# Fitting a nanobody to a partly greasy, partly charged site

A site that mixes hydrophobic side chains with charged ones poses two problems at once. A binder gains by covering the greasy surface, but every polar group it buries loses water and needs a new partner. Our target, an RNA ligase partner protein from candidate-phyla bacteria (possibly one domain of it), presents such a surface.

Target sequence: MENIILDTGVFVGQFFGKSPIESFNNFLSLIAKNKGHRFYMPPSVLEELKKFIDESDIGIKSLNVLRIKAPKKHELSVPAYFLYTFVTDMRKRIDKGLRIAENATRSDGKMDEIIKSLRATYREVMREGIIDSKEDVDLLLLAKELNGILVTADKGLTFWAQELGIPTLEPEEVKIRLTQVSGDR

Starting nanobody: QVQLVESGGGLVQPGGSLRLSCAASGFSFRIIGMGWYRQAPGKQRELVARFITGGYTKYADSVKGRFTISGDNAKNTVYLQMNSLKPEDTAVYYCNALAFRPGHYTSSDEYWGQGTQVTVSS

The predicted pose of the binder on its target:
Amino acid sequence: MENIILDTGVFVGQFFGKSPIESFNNFLSLIAKNKGHRFYMPPSVLEELKKFIDESDIGIKSLNVLRIKAPKKHELSVPAYFLYTFVTDMRKRIDKGLRIAENATRSDGKMDEIIKSLRATYREVMREGIIDSKEDVDLLLLAKELNGILVTADKGLTFWAQELGIPTLEPEEVKIRLTQVSGDR
Amino acid sequence: QVQLVESGGGLVQPGGSLRLSCAASGFSFRIIGMGWYRQAPGKQRELVARFITGGYTKYADSVKGRFTISGDNAKNTVYLQMNSLKPEDTAVYYCNALAFRPGHYTSSDEYWGQGTQVTVSS
């Protein structure tokens, strides 16, 4: 029995359909007869998904095949090296942010344009490969708790999953695996 | 350079109508949803209506049946048709966009316009 942890990207991406609701329904159809895997989603990820799919469309029958479970945050352990790596990453981003601000003070041009450019550059640099949301953390911790496989296309989640010893799959790899299982048995 | 530009606000009598529009430009990544929030003086900003790729719409209960959100996918534009306006609809209306950066699908980013004033007064 293999535990699969699903991020928001499985449904809002174009992996299973042209819209979030189409992708969600198609995915549920693929997993409805699967008996080799259990499919999990943290409540925080479900709440994010509800921004794009009406709650009435999720339905009770959909939740028969998706297990909504929060990680046991008070009982889990992570390697101390993870903490060191996380702090090092955060300090590196703080230093980059300072450099971006310093460069803005040396720029020529209108202040409004400089501020707009500063905000754009800062946002891009600070968000590259970061895990900074409760959804990110919940996904990693739930996968750790369940000894599961994390399905994500996010480079940041993939990196930090590796630091925690969590195997990952791209959404397309899951689609192929589920299609073969559905067709064979 | 990401920009959301609202238009169509103004002064109207109770029972009247207005149509708001919002055009998004400068996005190098996929916009998944667009919508409208409003904020009256001294109150928190609240969702009015949201339009999601694929035609899904969501409305605040206070505007259901009176307001209609629609989109023009070709122009990254969203419209809010406001009918049967009431004094309590008086607020600054903000356009909002939900988008994912390439490779970052765990949570969406929000983008905001400058706002347009809607005043409903007898």

Every structure and outcome here is a computed prediction, untested by experiment. Residues are numbered sequentially along each chain, without an antibody scheme. Each variant carries swaps made in the parent, the best design so far, and is judged against it.

At the start, binder I32 (CDR1), I52 and Y56 (CDR2), and L98 and F100 (CDR3) gather around target F52. Further along CDR3, the binder makes hydrogen bonds to target E48, D136 and D154.

## CDR3 across the polar and hydrophobic surfaces

Carrying T106N/D109Y, the modelled complex appears less stable than the parent's. Binder T106 hydrogen-bonds to target D136 and D154, while binder D109 forms a salt bridge with target R127. Tyrosine cannot supply that charge, and asparagine places its polar atoms differently from threonine. Either could matter, but the variant has no reliable pose to inspect.

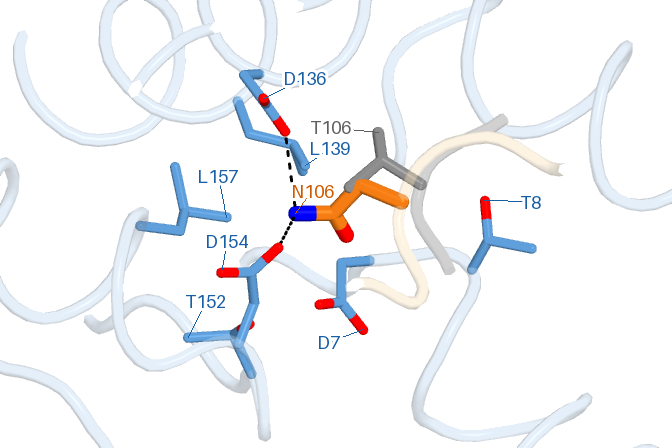
T106N near target D7, T8, D136 and D154, with the old side chain gray, the new one orange and target residues blue. Throughout, dashed lines are the polar contacts of just the one model drawn; only those that persist from model to model count as bonds in the text.

The F100W/Y105W variant looks, in the prediction, like a worse binder than the parent. Binder F100 rests against target V12 and F52, and binder Y105 against target G9 and V12. Enlarging both rings may crowd their shared space, although the variant's placement is too uncertain to confirm this.

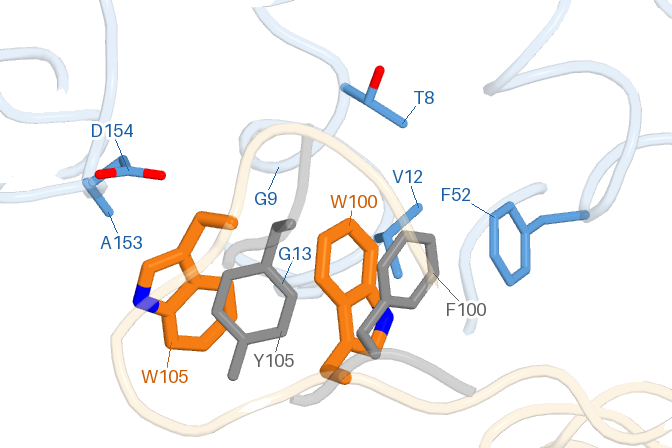
F100W and Y105W beside target G9, V12, F52 and D154.

With L98E in place, predicted binding is much weaker than the parent's. Binder L98 lies against target F52, and with glutamate there, no convincing complex emerges. The likely cost is stripping water from a carboxylate beside a ring that offers it no partner.

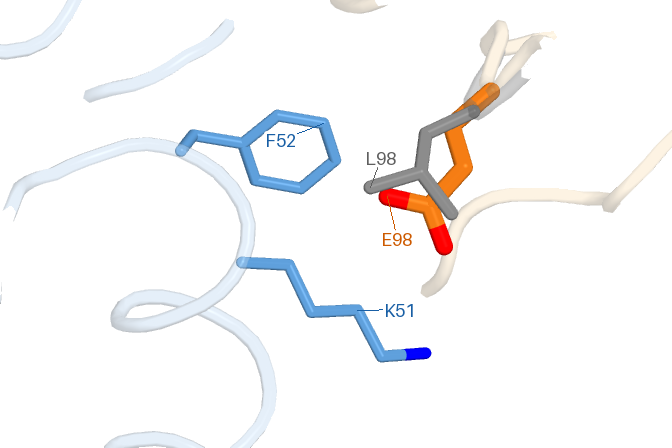
L98E beside target K51 and F52.

## Light contacts across the loops

The binder with R30L is expected to bind about as avidly as the parent, which is retained. In CDR1, R30 only grazes target V12 and Q14, and leucine only grazes V12. Apparently neither side chain is engaged enough to matter.

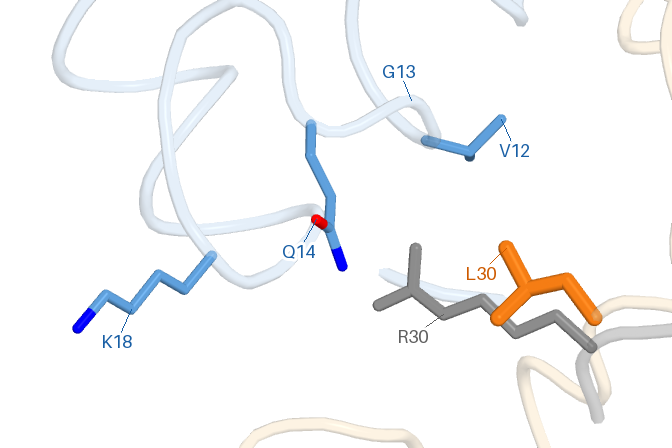
R30L near target V12, G13, Q14 and K18.

For S107G, the model expects binding to fall sharply. Binder S107, in CDR3, just brushes target E48, S133 and E135, so its contacts hardly explain the loss, and the variant cannot be placed reliably. Glycine may loosen the loop, besides removing a hydroxyl from polar surroundings.

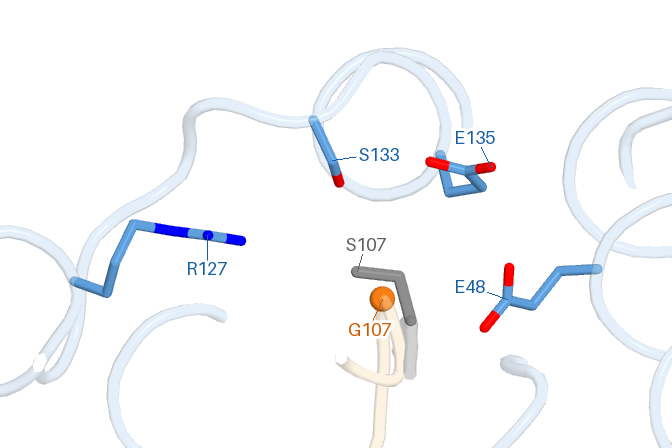
S107G among target E48, R127, S133 and E135.

Carrying G54M/G103H, the computed complex appears far less stable than the parent's. Binder G54 in CDR2 skims target S19, and binder G103 in CDR3 skims target A153, D154 and K155. No dependable pose results. Glycine fits tight spaces and unusual backbone turns, so either swap might disturb its loop.

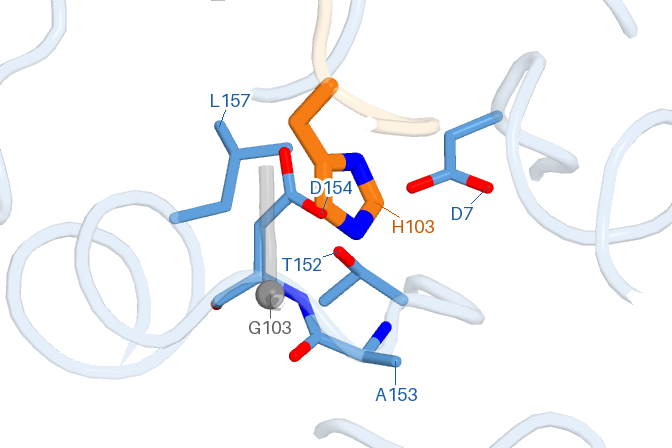
G103H, laid onto the parent's pose, near target D7, A153, D154 and L157.

## The patch around target V12 and F52

The F100L/G103L variant looks like a much worse binder than the parent in the model. Leucine replaces the binder ring that spans target V12 and F52, and also adds bulk near target A153. With the bound geometry unresolved, lost packing and new crowding are both plausible.

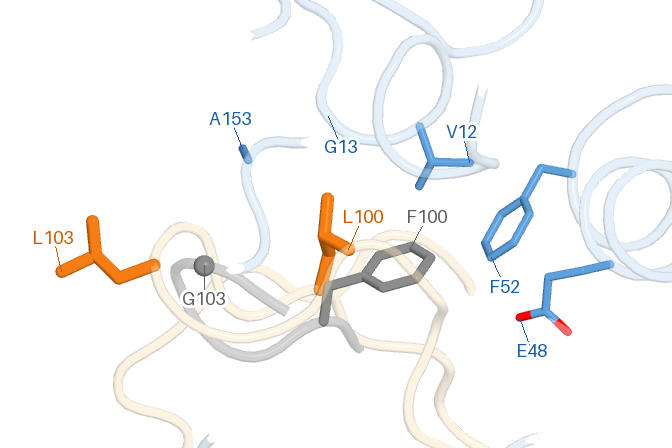
F100L and G103L with target V12, G13, F52 and A153.

With I32N/F100W in place, computed binding is weaker than the parent's. Binder I32 and F100 both contact target F52. The swaps make one polar and the other larger, which may spoil a close hydrophobic fit, but there is no trustworthy structure to tell us.

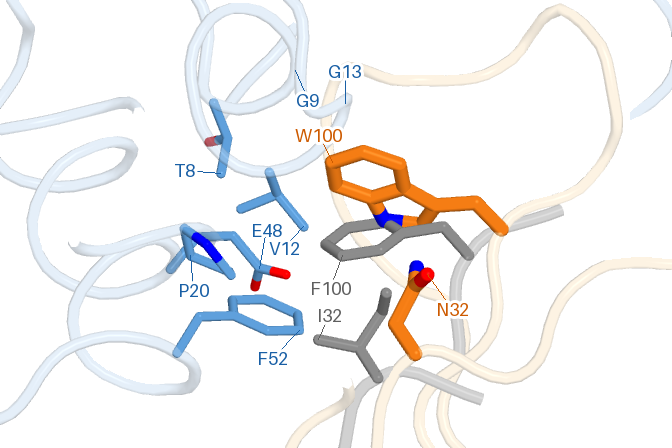
I32N and F100W around target V12, P20 and F52.

## CDR3 between target G9 and E135

The binder with Y105W/S107T is predicted to bind more avidly than the parent, and becomes the new parent. Binder W105 keeps the backbone hydrogen bond to target D154, lies against target A153 and forms a backbone-to-backbone bond with target G9. Where serine made only glancing contact, binder T107 hydrogen-bonds to target S133 and E135, perhaps because its branched side chain steadies the hydroxyl.

Elsewhere, binder Y56 loses its packing against target F52 and I53, and binder T106 its bond to target D136. The gains seem to outweigh these losses, though neither swap can take sole credit.

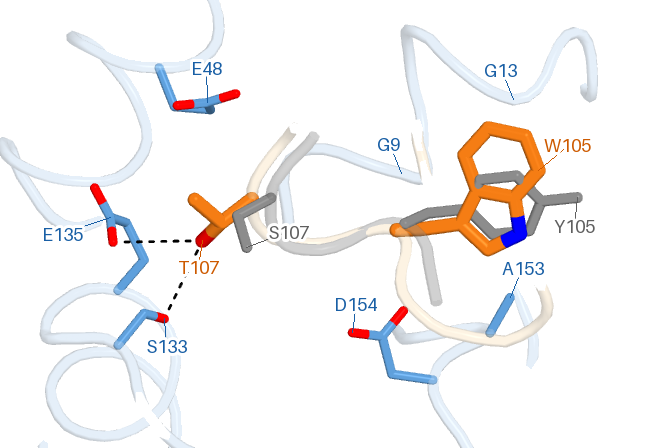
Y105W and S107T with target G9, S133, E135, A153 and D154.

For W105F, the model expects binding to fall. Phenylalanine keeps the backbone bonds to target G9 and D154 and the contact with A153, so the contacts leave the drop unexplained. Tryptophan's broader ring may simply fill this space better.

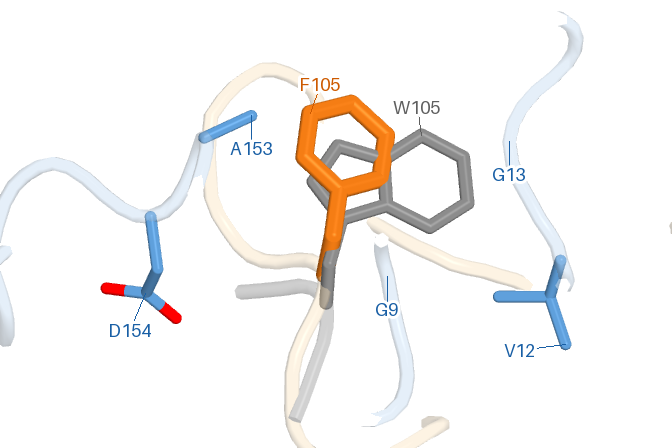
W105F beside target G9, V12, G13, A153 and D154.

Carrying F100W/T107H, the predicted complex appears much less stable than the parent's. Binder W100 touches target G9 and V12 but leaves F52. Binder H107 hydrogen-bonds to target E48 and E135, giving up the bond to S133. Nearby, binder T106 trades its bonds to target D7 and T8 for one to D136, and binder R101 gains a salt bridge to target D132. The new polar contacts apparently cannot repay the lost aromatic packing or the rearranged network.

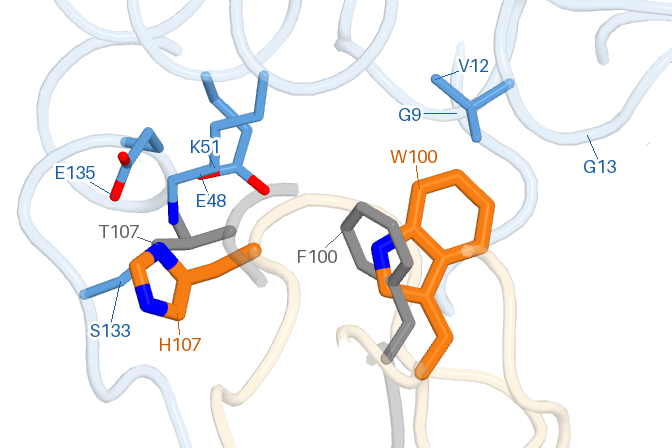
F100W and T107H with target G9, V12, E48, S133 and E135.

## The edges of the site and CDR1

The K58Y/H104W variant looks, by computation, neither better nor worse than the parent, and is not kept. Binder K58 in CDR2 has a salt bridge to target D54; tyrosine instead leans on D54 and hydrogen-bonds to the target backbone at K50 and K51. Binder H104 bonds to the backbone of target R127 and touches E128 and G129, whereas tryptophan lies on target G129 and G156. Binder Y56 and L98 also gain contacts, yet the exchanges seem to cancel.

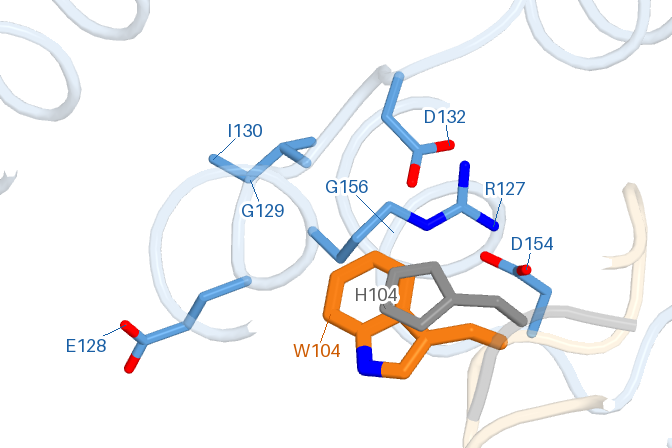
H104W near target R127, E128, G129 and G156.

With F29Y in place, predicted binding is stronger than the parent's, and the swap is carried forward. Neither ring at this CDR1 position holds a steady contact with the target in this comparison. Binder R101 does gain a salt bridge to target D132, so the benefit may be indirect, but the contacts show no clear mechanism.

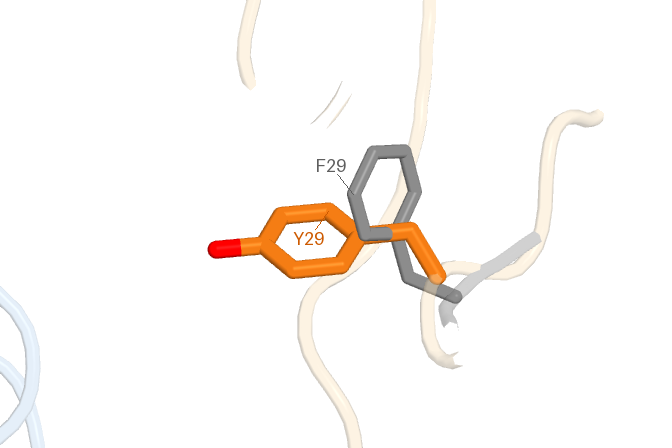
F29Y, with no target residue close enough to be drawn.

The binder with S28G/G33A should, by the model, bind more avidly than the parent, which it replaces. Binder G33 scarcely reaches target F52, whereas alanine's methyl group sits against the ring. Binder position 28 has no lasting target contact before or after. Filling a small hydrophobic gap is an attractive explanation, though G28 could also contribute through loop shape.

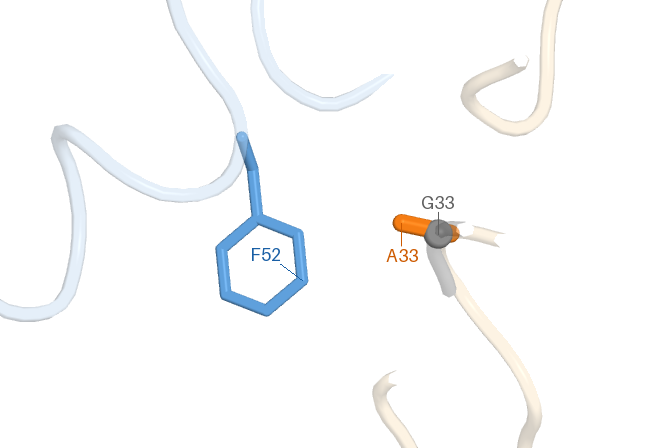
G33A beside target F52.

For T53I, the model expects binding to hold, and the parent stays. In CDR2, T53 lightly touches target Q14, K18, S19 and P20, while isoleucine settles against Q14. Binder T106 also shifts a hydrogen bond from target D7 to D136. Hydrophobic contact with a polar glutamine may offer little reward.

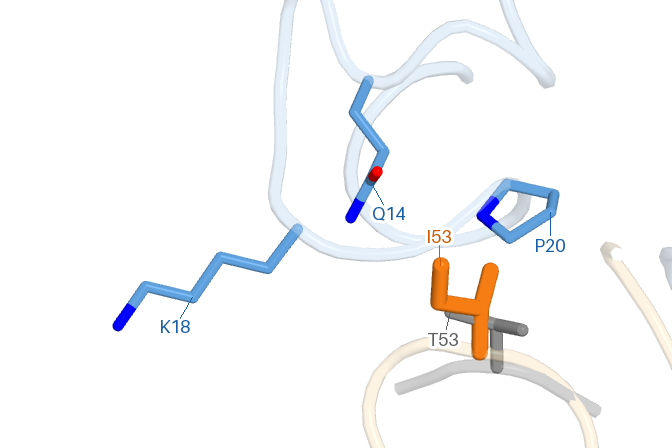
T53I near target Q14, K18 and P20.

## From target F52 to D154

Carrying A33Y/T106N, the modelled complex appears less stable than the parent's. Binder Y33 still meets target F52. Binder N106 keeps bonds to target T8 and D154 but exchanges D7 for D136 as a hydrogen-bond partner, and binder R50 gains a salt bridge to target D54. These contacts reveal no obvious fault. Tyrosine may be oversized, or asparagine may fit less well than threonine; both variants containing T106N fare worse, but neither isolates it.

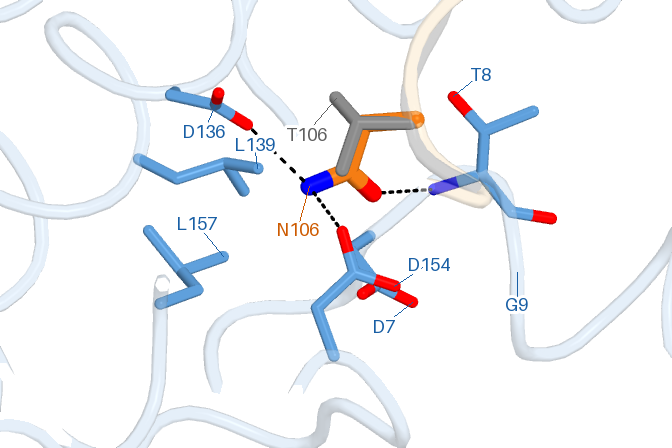
T106N among target D7, T8, D136 and D154.

The G54A/F100R variant looks like a far worse binder than the parent in the prediction. Binder F100 now lies against target T8, V12 and F52, while binder G54 grazes target K18 and S19. The variant finds no well-defined pose. Putting a charge into the hydrophobic patch is a likely cost, although losing the glycine may hurt too.

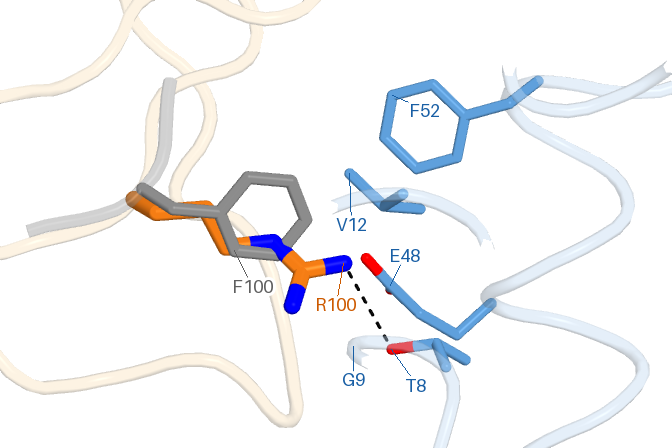
F100R near target T8, V12, E48 and F52.

With I32R/W105Y in place, computed binding is much weaker than the parent's. Binder R32 keeps contact with target F52 and bonds to the backbone of V12, but loses isoleucine's contact with target P20. Binder Y105 preserves the backbone bonds, yet lacks tryptophan's packing across target G9, V12, G13 and A153. This suggests that hydrogen bonds do not replace the lost surface coverage.

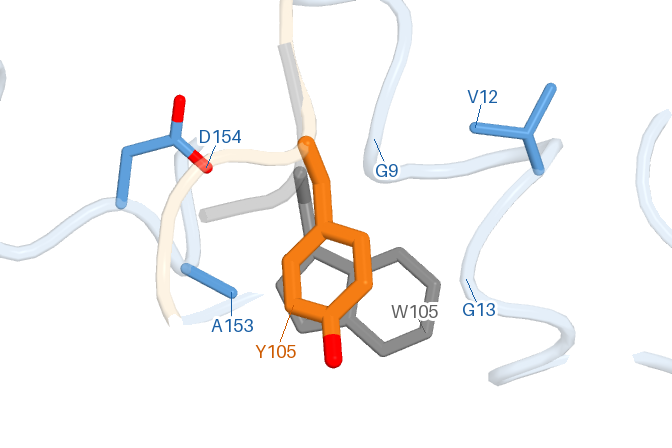
W105Y beside target G9, V12, G13, A153 and D154.

## The whole interface

The best design carries S28G/F29Y/G33A/Y105W/S107T. It is predicted to bind far better than the starting nanobody, with a confidently modelled interface in which binder Y29 now hydrogen-bonds to target E124.

Final sequence: QVQLVESGGGLVQPGGSLRLSCAASGFGYRIIAMGWYRQAPGKQRELVARFITGGYTKYADSVKGRFTISGDNAKNTVYLQMNSLKPEDTAVYYCNALAFRPGHWTTSDEYWGQGTQVTVSS

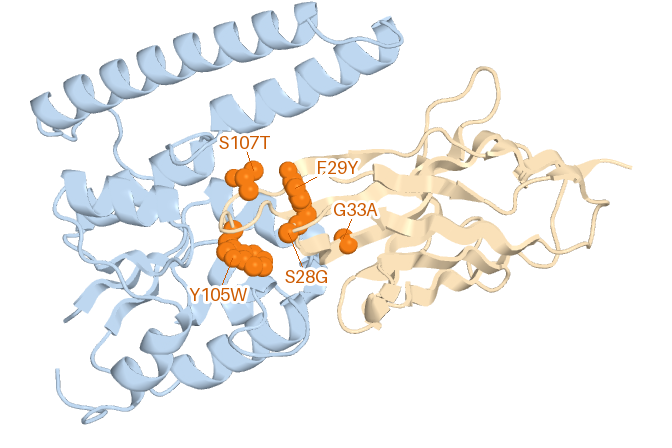
The final complex, with the target pale blue, the binder pale orange and side chains that differ from the start shown as orange spheres.

The predictions favor a snug hydrophobic cover over target V12, P20 and F52, built from binder I32, A33, I52, L98 and F100. Beside it they favor a broad tryptophan ring at binder position 105, whose backbone bonds to target G9 and D154.

On the polar side, they favor small hydroxyl-bearing side chains: binder T106 for target D7 and D154, T107 for target S133 and E135, and S108 for target E48. Binder R101 and D109 supply opposite charges for target D132 and R127. Tyrosine is preferred to phenylalanine at binder position 29, while the swaps tried at 30, 53, and 58 together with 104 make little difference.

The clearest things to avoid in the binder are glutamate at 98 and glycine at 107. Evidence from paired swaps also argues, less directly, against replacing F100 or T106, making position 32 polar, or enlarging G54 and G103. Overall, the predictions favor side chains matched in size and polarity to their own patch of the target over those that merely add contacts.